# Minibinder mutations against the flagellar chaperone FliS

A phenylalanine on one helix of FliS, a flagellar secretion chaperone from Myxococcota, gathers a cluster of binder side chains around it. It belongs to a broad, largely hydrophobic site with charged edges, which a 64-residue, three-helix minibinder covers. All structures and binding outcomes here are computed, not measured.

Target sequence: MTSPLISVTAAASKYRGVQLQTSSPAQLVVMLYDGILRFVTEAHAAIETDDRARMGDRVGRALAIVDELTATLDPKYAPELAENMTALYGFCKRRLYEANLHRDPQALADVKTAIVPLRDAFASISGK

Starting binder: ESSESFQAMVDLLRERGDEELVEAFESVIENLDPGHFASSDELVERLEELFEEILLGEDFEEEQ

Each trial mutates the reference, meaning the best design so far. Target residues are always labelled as target or FliS; all others belong to the binder.

## Leu13 to Phe, Ser27 to Gly

With Leu13 to Phe and Ser27 to Gly in place, predicted binding is far weaker than for the reference. No reliable complex emerges. In the reference, Leu13 on helix 1 rests against target Phe91, and Ser27 on helix 2 hydrogen-bonds to target Asn84. A ring may crowd the first site, while glycine gives up the hydroxyl and may loosen its helix.

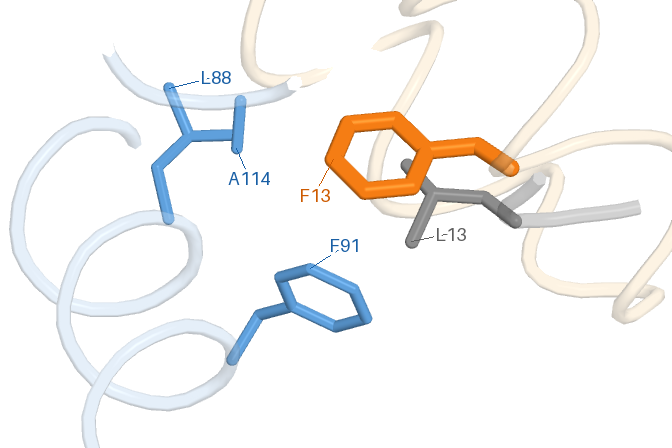
Leu13 to Phe near target Leu88, Phe91 and Ala114, with the old side chain gray, the new one orange and target residues blue. These views use one predicted model apiece and draw its polar contacts as dashes; some don't hold up in repeat predictions, and the text doesn't count them.

## Leu13 to Pro, Arg16 to Asn, Ala38 to Pro, Glu52 to Asp

Relative to the reference, these mutations greatly weaken the predicted association. The binder's placement becomes uncertain. Leu13 and Arg16 normally both touch target Phe91, Glu52 meets target Leu20, and loop residue Ala38 only grazes FliS. Proline inside helix 1 is a plausible culprit, since it breaks the backbone hydrogen bonding.

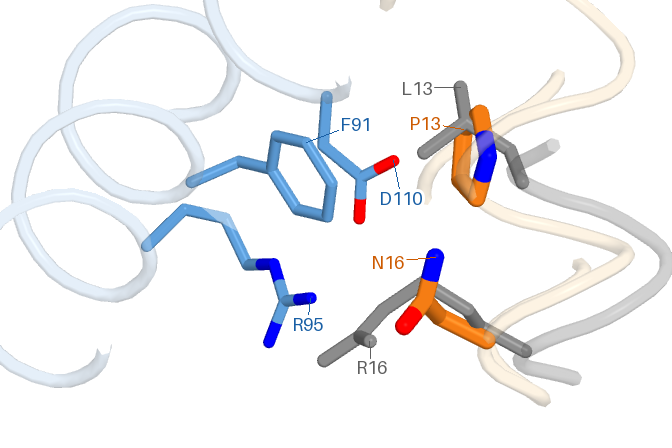
Arg16 to Asn and Leu13 to Pro, with target Phe91, Arg95 and Asp110.

## Leu55 to Phe, Leu56 to Gly

Introducing these helix 3 mutations leaves predicted affinity about the same. Position 55 shifts from target Phe39 to target Arg16, which Leu56 touches in the reference and Gly56 does not. The new ring may make up for the missing side chain.

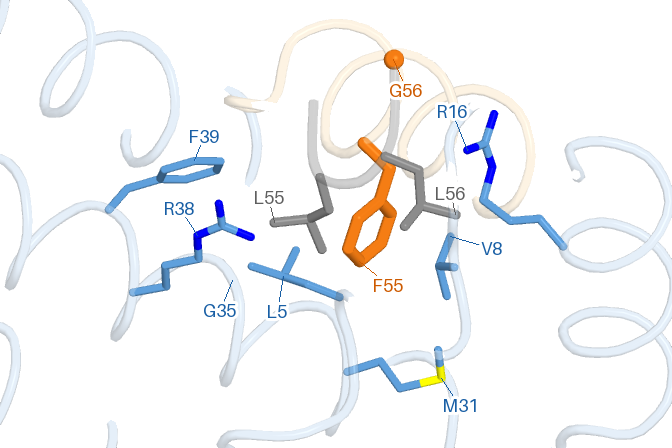
Leu55 to Phe and Leu56 to Gly, with target residues including Arg16, Met31 and Phe39.

## Leu12 to Trp, Ile29 to Tyr, Leu50 to Phe, Phe60 to Leu

As far as modelled binding goes, this set is highly detrimental. It yields no dependable pose. In the reference, Leu12 lies against target Phe91, Asp110 and Thr113, and Leu50 against target Leu32 and Glu68; Ile29 hardly reaches FliS and Phe60 has no stable contact. Three larger rings may overfill the interface, though none is tested alone.

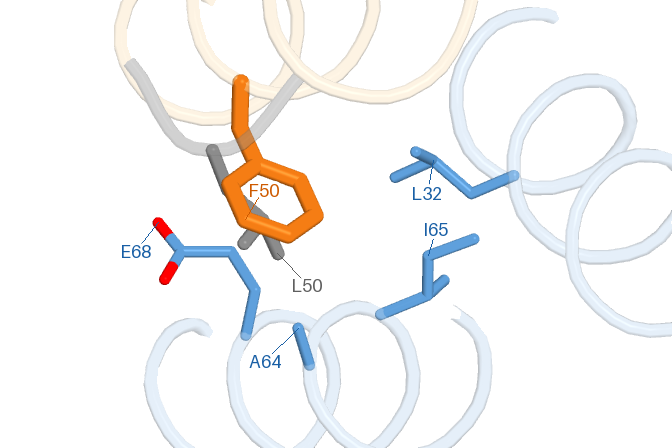
Leu50 to Phe, with target Leu32, Ala64, Ile65 and Glu68.

## Leu47 to Tyr, Phe51 to Tyr

The predicted effect of these two tyrosines on binding is positive. Both sit on helix 3. Where Leu47 touches just target Leu32, Tyr47 also reaches target Leu28, Val29, Leu69 and Thr72, and hydrogen-bonds to that threonine. Tyr51 keeps the contacts with target Leu20 and Met31 and adds target Leu32.

Tyrosine appears to suit this patch because its ring covers hydrophobic surface while its hydroxyl can meet a polar neighbor. Position 47 changes more, but the credit belongs to the pair. This design becomes the reference.

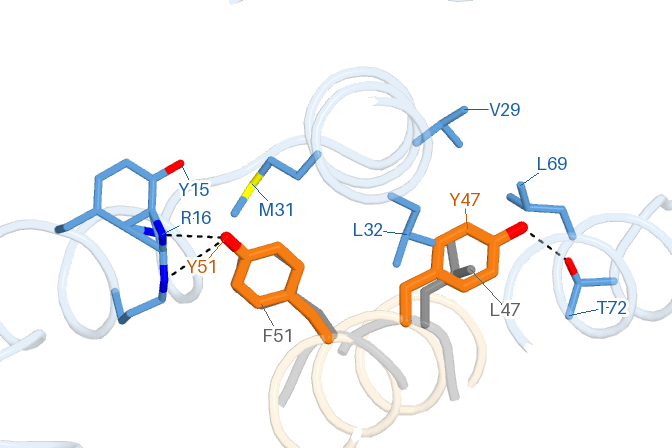
Leu47 to Tyr and Phe51 to Tyr, with target residues including Val29, Met31, Leu32, Leu69 and Thr72.

## Leu13 to Met, Leu32 to Phe, Leu43 to Tyr, Glu52 to Asp

This variant is predicted to be a much worse binder. It finds no convincing position on FliS. The reference's Leu32, in the loop after helix 2, nestles among target Leu81, Ala121, Phe122 and Ile125, where a rigid ring may not fit. The other mutations could also disturb packing, at target Phe91, Thr72 and Leu20.

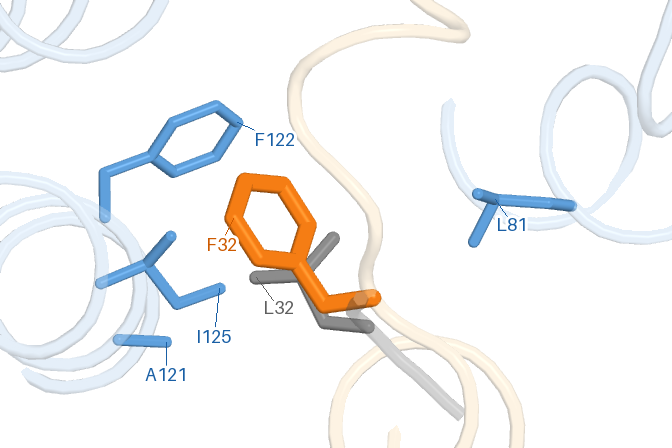
Leu32 to Phe, with target Leu81, Ala121, Phe122 and Ile125.

## Met9 to Thr, Ile54 to Leu

With both mutations in place, modelled binding is about the same as for the reference. Thr9 on helix 1 keeps target Pro117 and trades packing on target Ala114 for a hydrogen bond to the backbone of target Thr113. Leu54 on helix 3 preserves the isoleucine's contacts with target Phe39, Arg61 and Ile65, as suits a side chain of equal size.

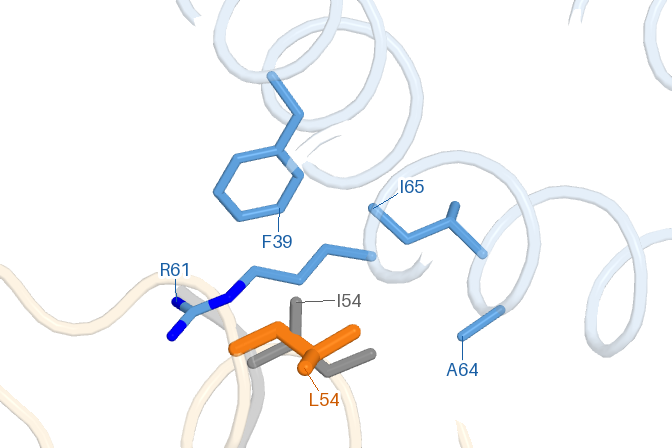
Ile54 to Leu, with target Phe39, Arg61, Ala64 and Ile65.

## Ser39 to Gln, Asp41 to Glu, Val44 to Lys, Glu63 to Leu

Relative to the reference, this set strengthens the predicted association. On helix 3, Val44 touches target Pro25 and Leu28. Lys44 keeps the leucine contact and hydrogen-bonds to the backbone of target Gln21 and Ser23, a natural fit for a long carbon chain ending in a hydrogen-bond donor.

Loop position 39 loses its contact with target Pro25, and positions 41 and 63 have no lasting contact before or after. Lys44 is thus the likeliest contributor, though it is not isolated. All four mutations carry forward into the new reference.

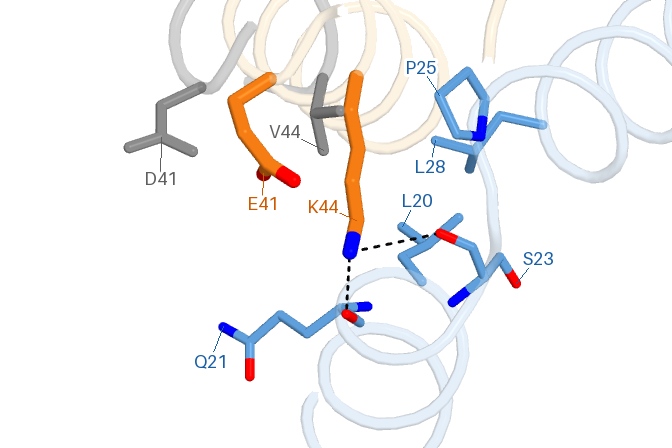
Val44 to Lys and Asp41 to Glu, with target Leu20, Gln21, Ser23, Pro25 and Leu28.

## Met9 to Leu, Leu50 to Ile

Introducing this pair keeps predicted affinity roughly level. Leu9 retains target Thr113 and Ala114 while exchanging target Phe91 for Pro117. Ile50 keeps target Leu32 and Glu68 but loses Ile65. Both positions seem to accept a similar aliphatic side chain.

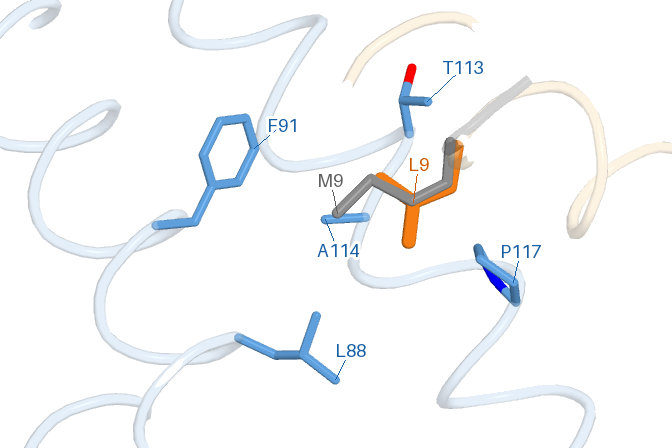
Met9 to Leu, with target Leu88, Phe91, Thr113, Ala114 and Pro117.

## Leu32 to Gln, Leu43 to Arg

For modelled binding, these mutations are detrimental. Gln32 loses all of the leucine's packing on target Leu81, Ala121, Phe122 and Ile125. Arg43 on helix 3 still touches target Thr72 and adds a hydrogen bond to its backbone. The loss therefore probably comes from offering a polar amide to a hydrophobic pocket.

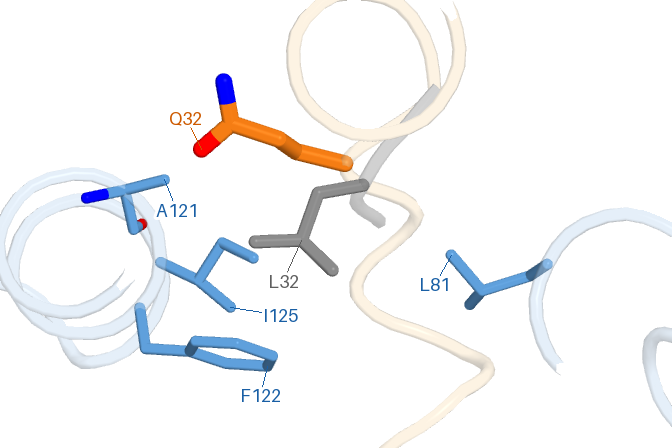
Leu32 to Gln, with target Leu81, Ala121, Phe122 and Ile125.

## Ser5 to Ala, Arg14 to Glu, Ser27 to Lys, Lys44 to Val

The expected effect of this set on binding is negative. Val44 regains target Pro25 but cannot make the lysine's hydrogen bonds to the target backbone. Lys27 swaps the hydrogen bond with target Asn84 for a salt bridge to target Glu80. Ala5 still touches target Pro117, and position 14 stays off the interface. The result fits a useful role for Lys44, although losing Ser27 could matter too.

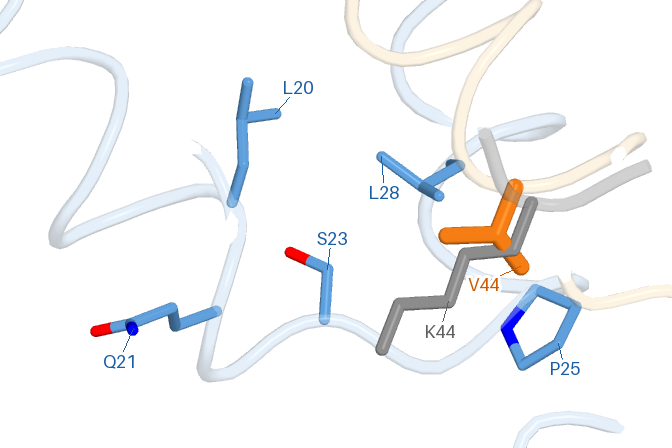
Lys44 to Val, with target Leu20, Gln21, Ser23, Pro25 and Leu28.

## Leu21 to Ile, Asp59 to Leu, Glu62 to Asp, Leu63 to Lys

This variant is predicted to be a worse binder. Leu21 on helix 2 lies against target Ala87, Leu88 and Phe91, which the differently branched Ile21 only brushes. Leu59 cannot form the aspartate's salt bridges to target Arg16 and Arg38, and the shorter Asp62 loses its own to target Arg38. Position 63 remains out of contact. Poorer packing and lost charge pairs may both contribute.

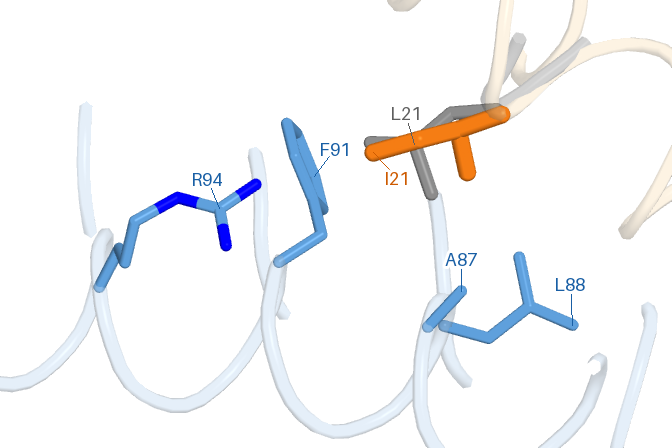
Leu21 to Ile, with target Ala87, Leu88, Phe91 and Arg94.

## Met9 to Arg, Leu32 to Met

With these mutations in place, predicted binding is far weaker than for the reference. Arg9 leaves target Phe91, Thr113 and Ala114 for Val116 and Pro117, and neighboring Leu12 loses target Phe91 and Asp110. Met32 stays in the pocket but no longer touches target Leu81. A charge may unsettle helix 1, and methionine may fill the pocket less well; the trial cannot separate the two.

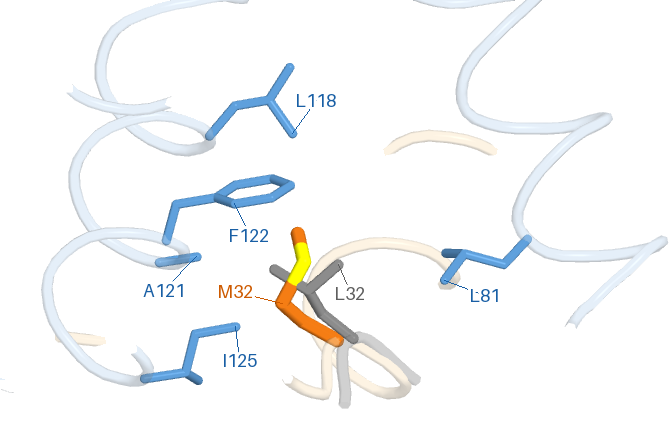
Leu32 to Met, with target Leu81, Leu118, Ala121, Phe122 and Ile125.

## Ala24 to Leu, Leu32 to Glu

Relative to the reference, this pair sharply weakens the modelled association. No trustworthy complex forms. Glutamate would bring a charge into the hydrophobic pocket that Leu32 fills, and Leu24 may be too large where alanine on helix 2 meets target Asn84.

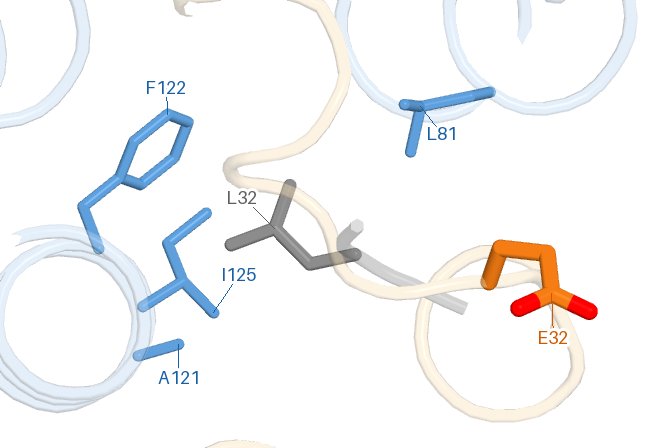
Leu32 to Glu, laid onto the earlier design's pose, with target Leu81, Ala121, Phe122 and Ile125.

## Met9 to Leu, Gly35 to Ser, Leu50 to Ile, Leu55 to Val

Introducing these mutations leaves expected affinity essentially unchanged. Leu9 and Ile50 repeat their earlier contacts, and loop position 35 has no stable contact either way. Val55 gives up packing on target Gly35 and Phe39, while a backbone hydrogen bond to target Arg38 appears. Position 55 thus seems to tolerate both smaller and larger hydrophobic residues.

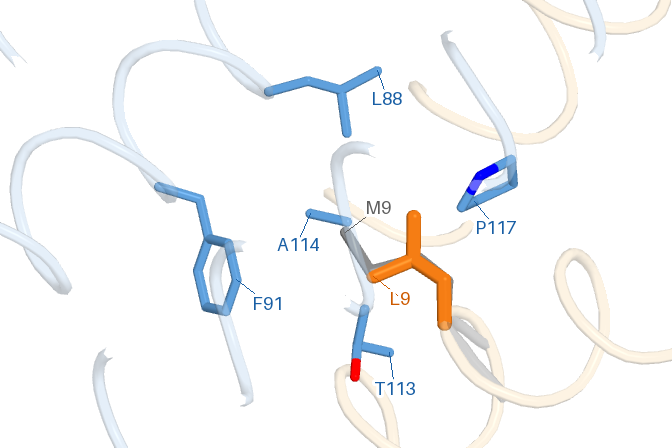
Met9 to Leu, with target Leu88, Phe91, Thr113, Ala114 and Pro117.

## Ala8 to Gln, Leu21 to Phe, His36 to Phe, Ile54 to Trp

As far as predicted binding goes, this set is strongly detrimental. The pose is left unresolved. In the reference, Ala8 skims target Thr113, Leu21 abuts target Phe91, loop residue His36 touches target Ala78 and Leu81, and Ile54 fits against target Phe39, Arg61 and Ile65. Every replacement is larger, so crowding is plausible, though its location is unknown.

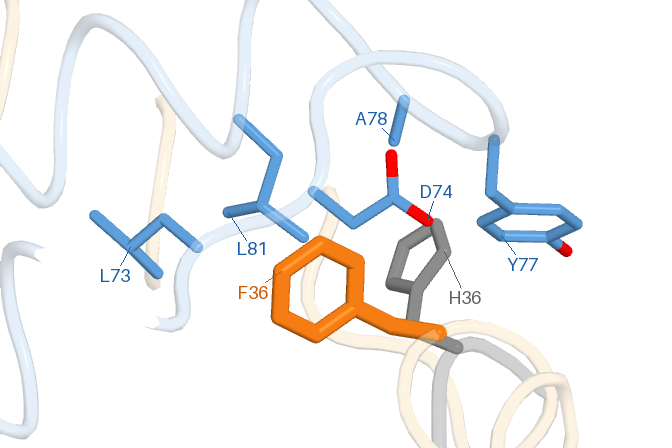
His36 to Phe, with target Leu73, Asp74, Tyr77, Ala78 and Leu81.

## What FliS wants from a binder

The best design carries Leu47 to Tyr, Phe51 to Tyr, Ser39 to Gln, Asp41 to Glu, Val44 to Lys and Glu63 to Leu. It has a confidently modelled interface and is predicted to bind better than the starting design.

Final binder: ESSESFQAMVDLLRERGDEELVEAFESVIENLDPGHFAQSEELKERYEELYEEILLGEDFEELQ

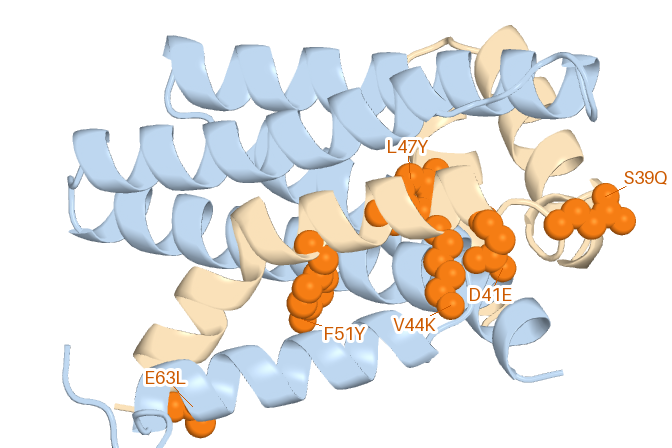
The final complex, with the target pale blue, the binder pale orange and the side chains that differ from the start as orange spheres.

The predictions favor leucines at 12, 13 and 21 around target Phe91, and leucine at 32 in the pocket beside target Phe122. Every variant replacing Leu32 fares worse, whether with an aromatic, flexible, polar or charged residue. Each also carries other mutations, but together they suggest that leucine's shape matters along with its hydrophobicity.

On helix 3, the predictions favor tyrosines at 47 and 51 over the patch around target Leu32, lysine at 44 reaching the target backbone, and acidic residues at 58, 59 and 62 facing the FliS arginines. Positions 9, 50, 54 and 55 accept modest uncharged substitutions without predicted gain. The modelled outcomes argue against proline within helix 1, charge at 9 or 32, and several bulky additions at once where the binder already fits closely.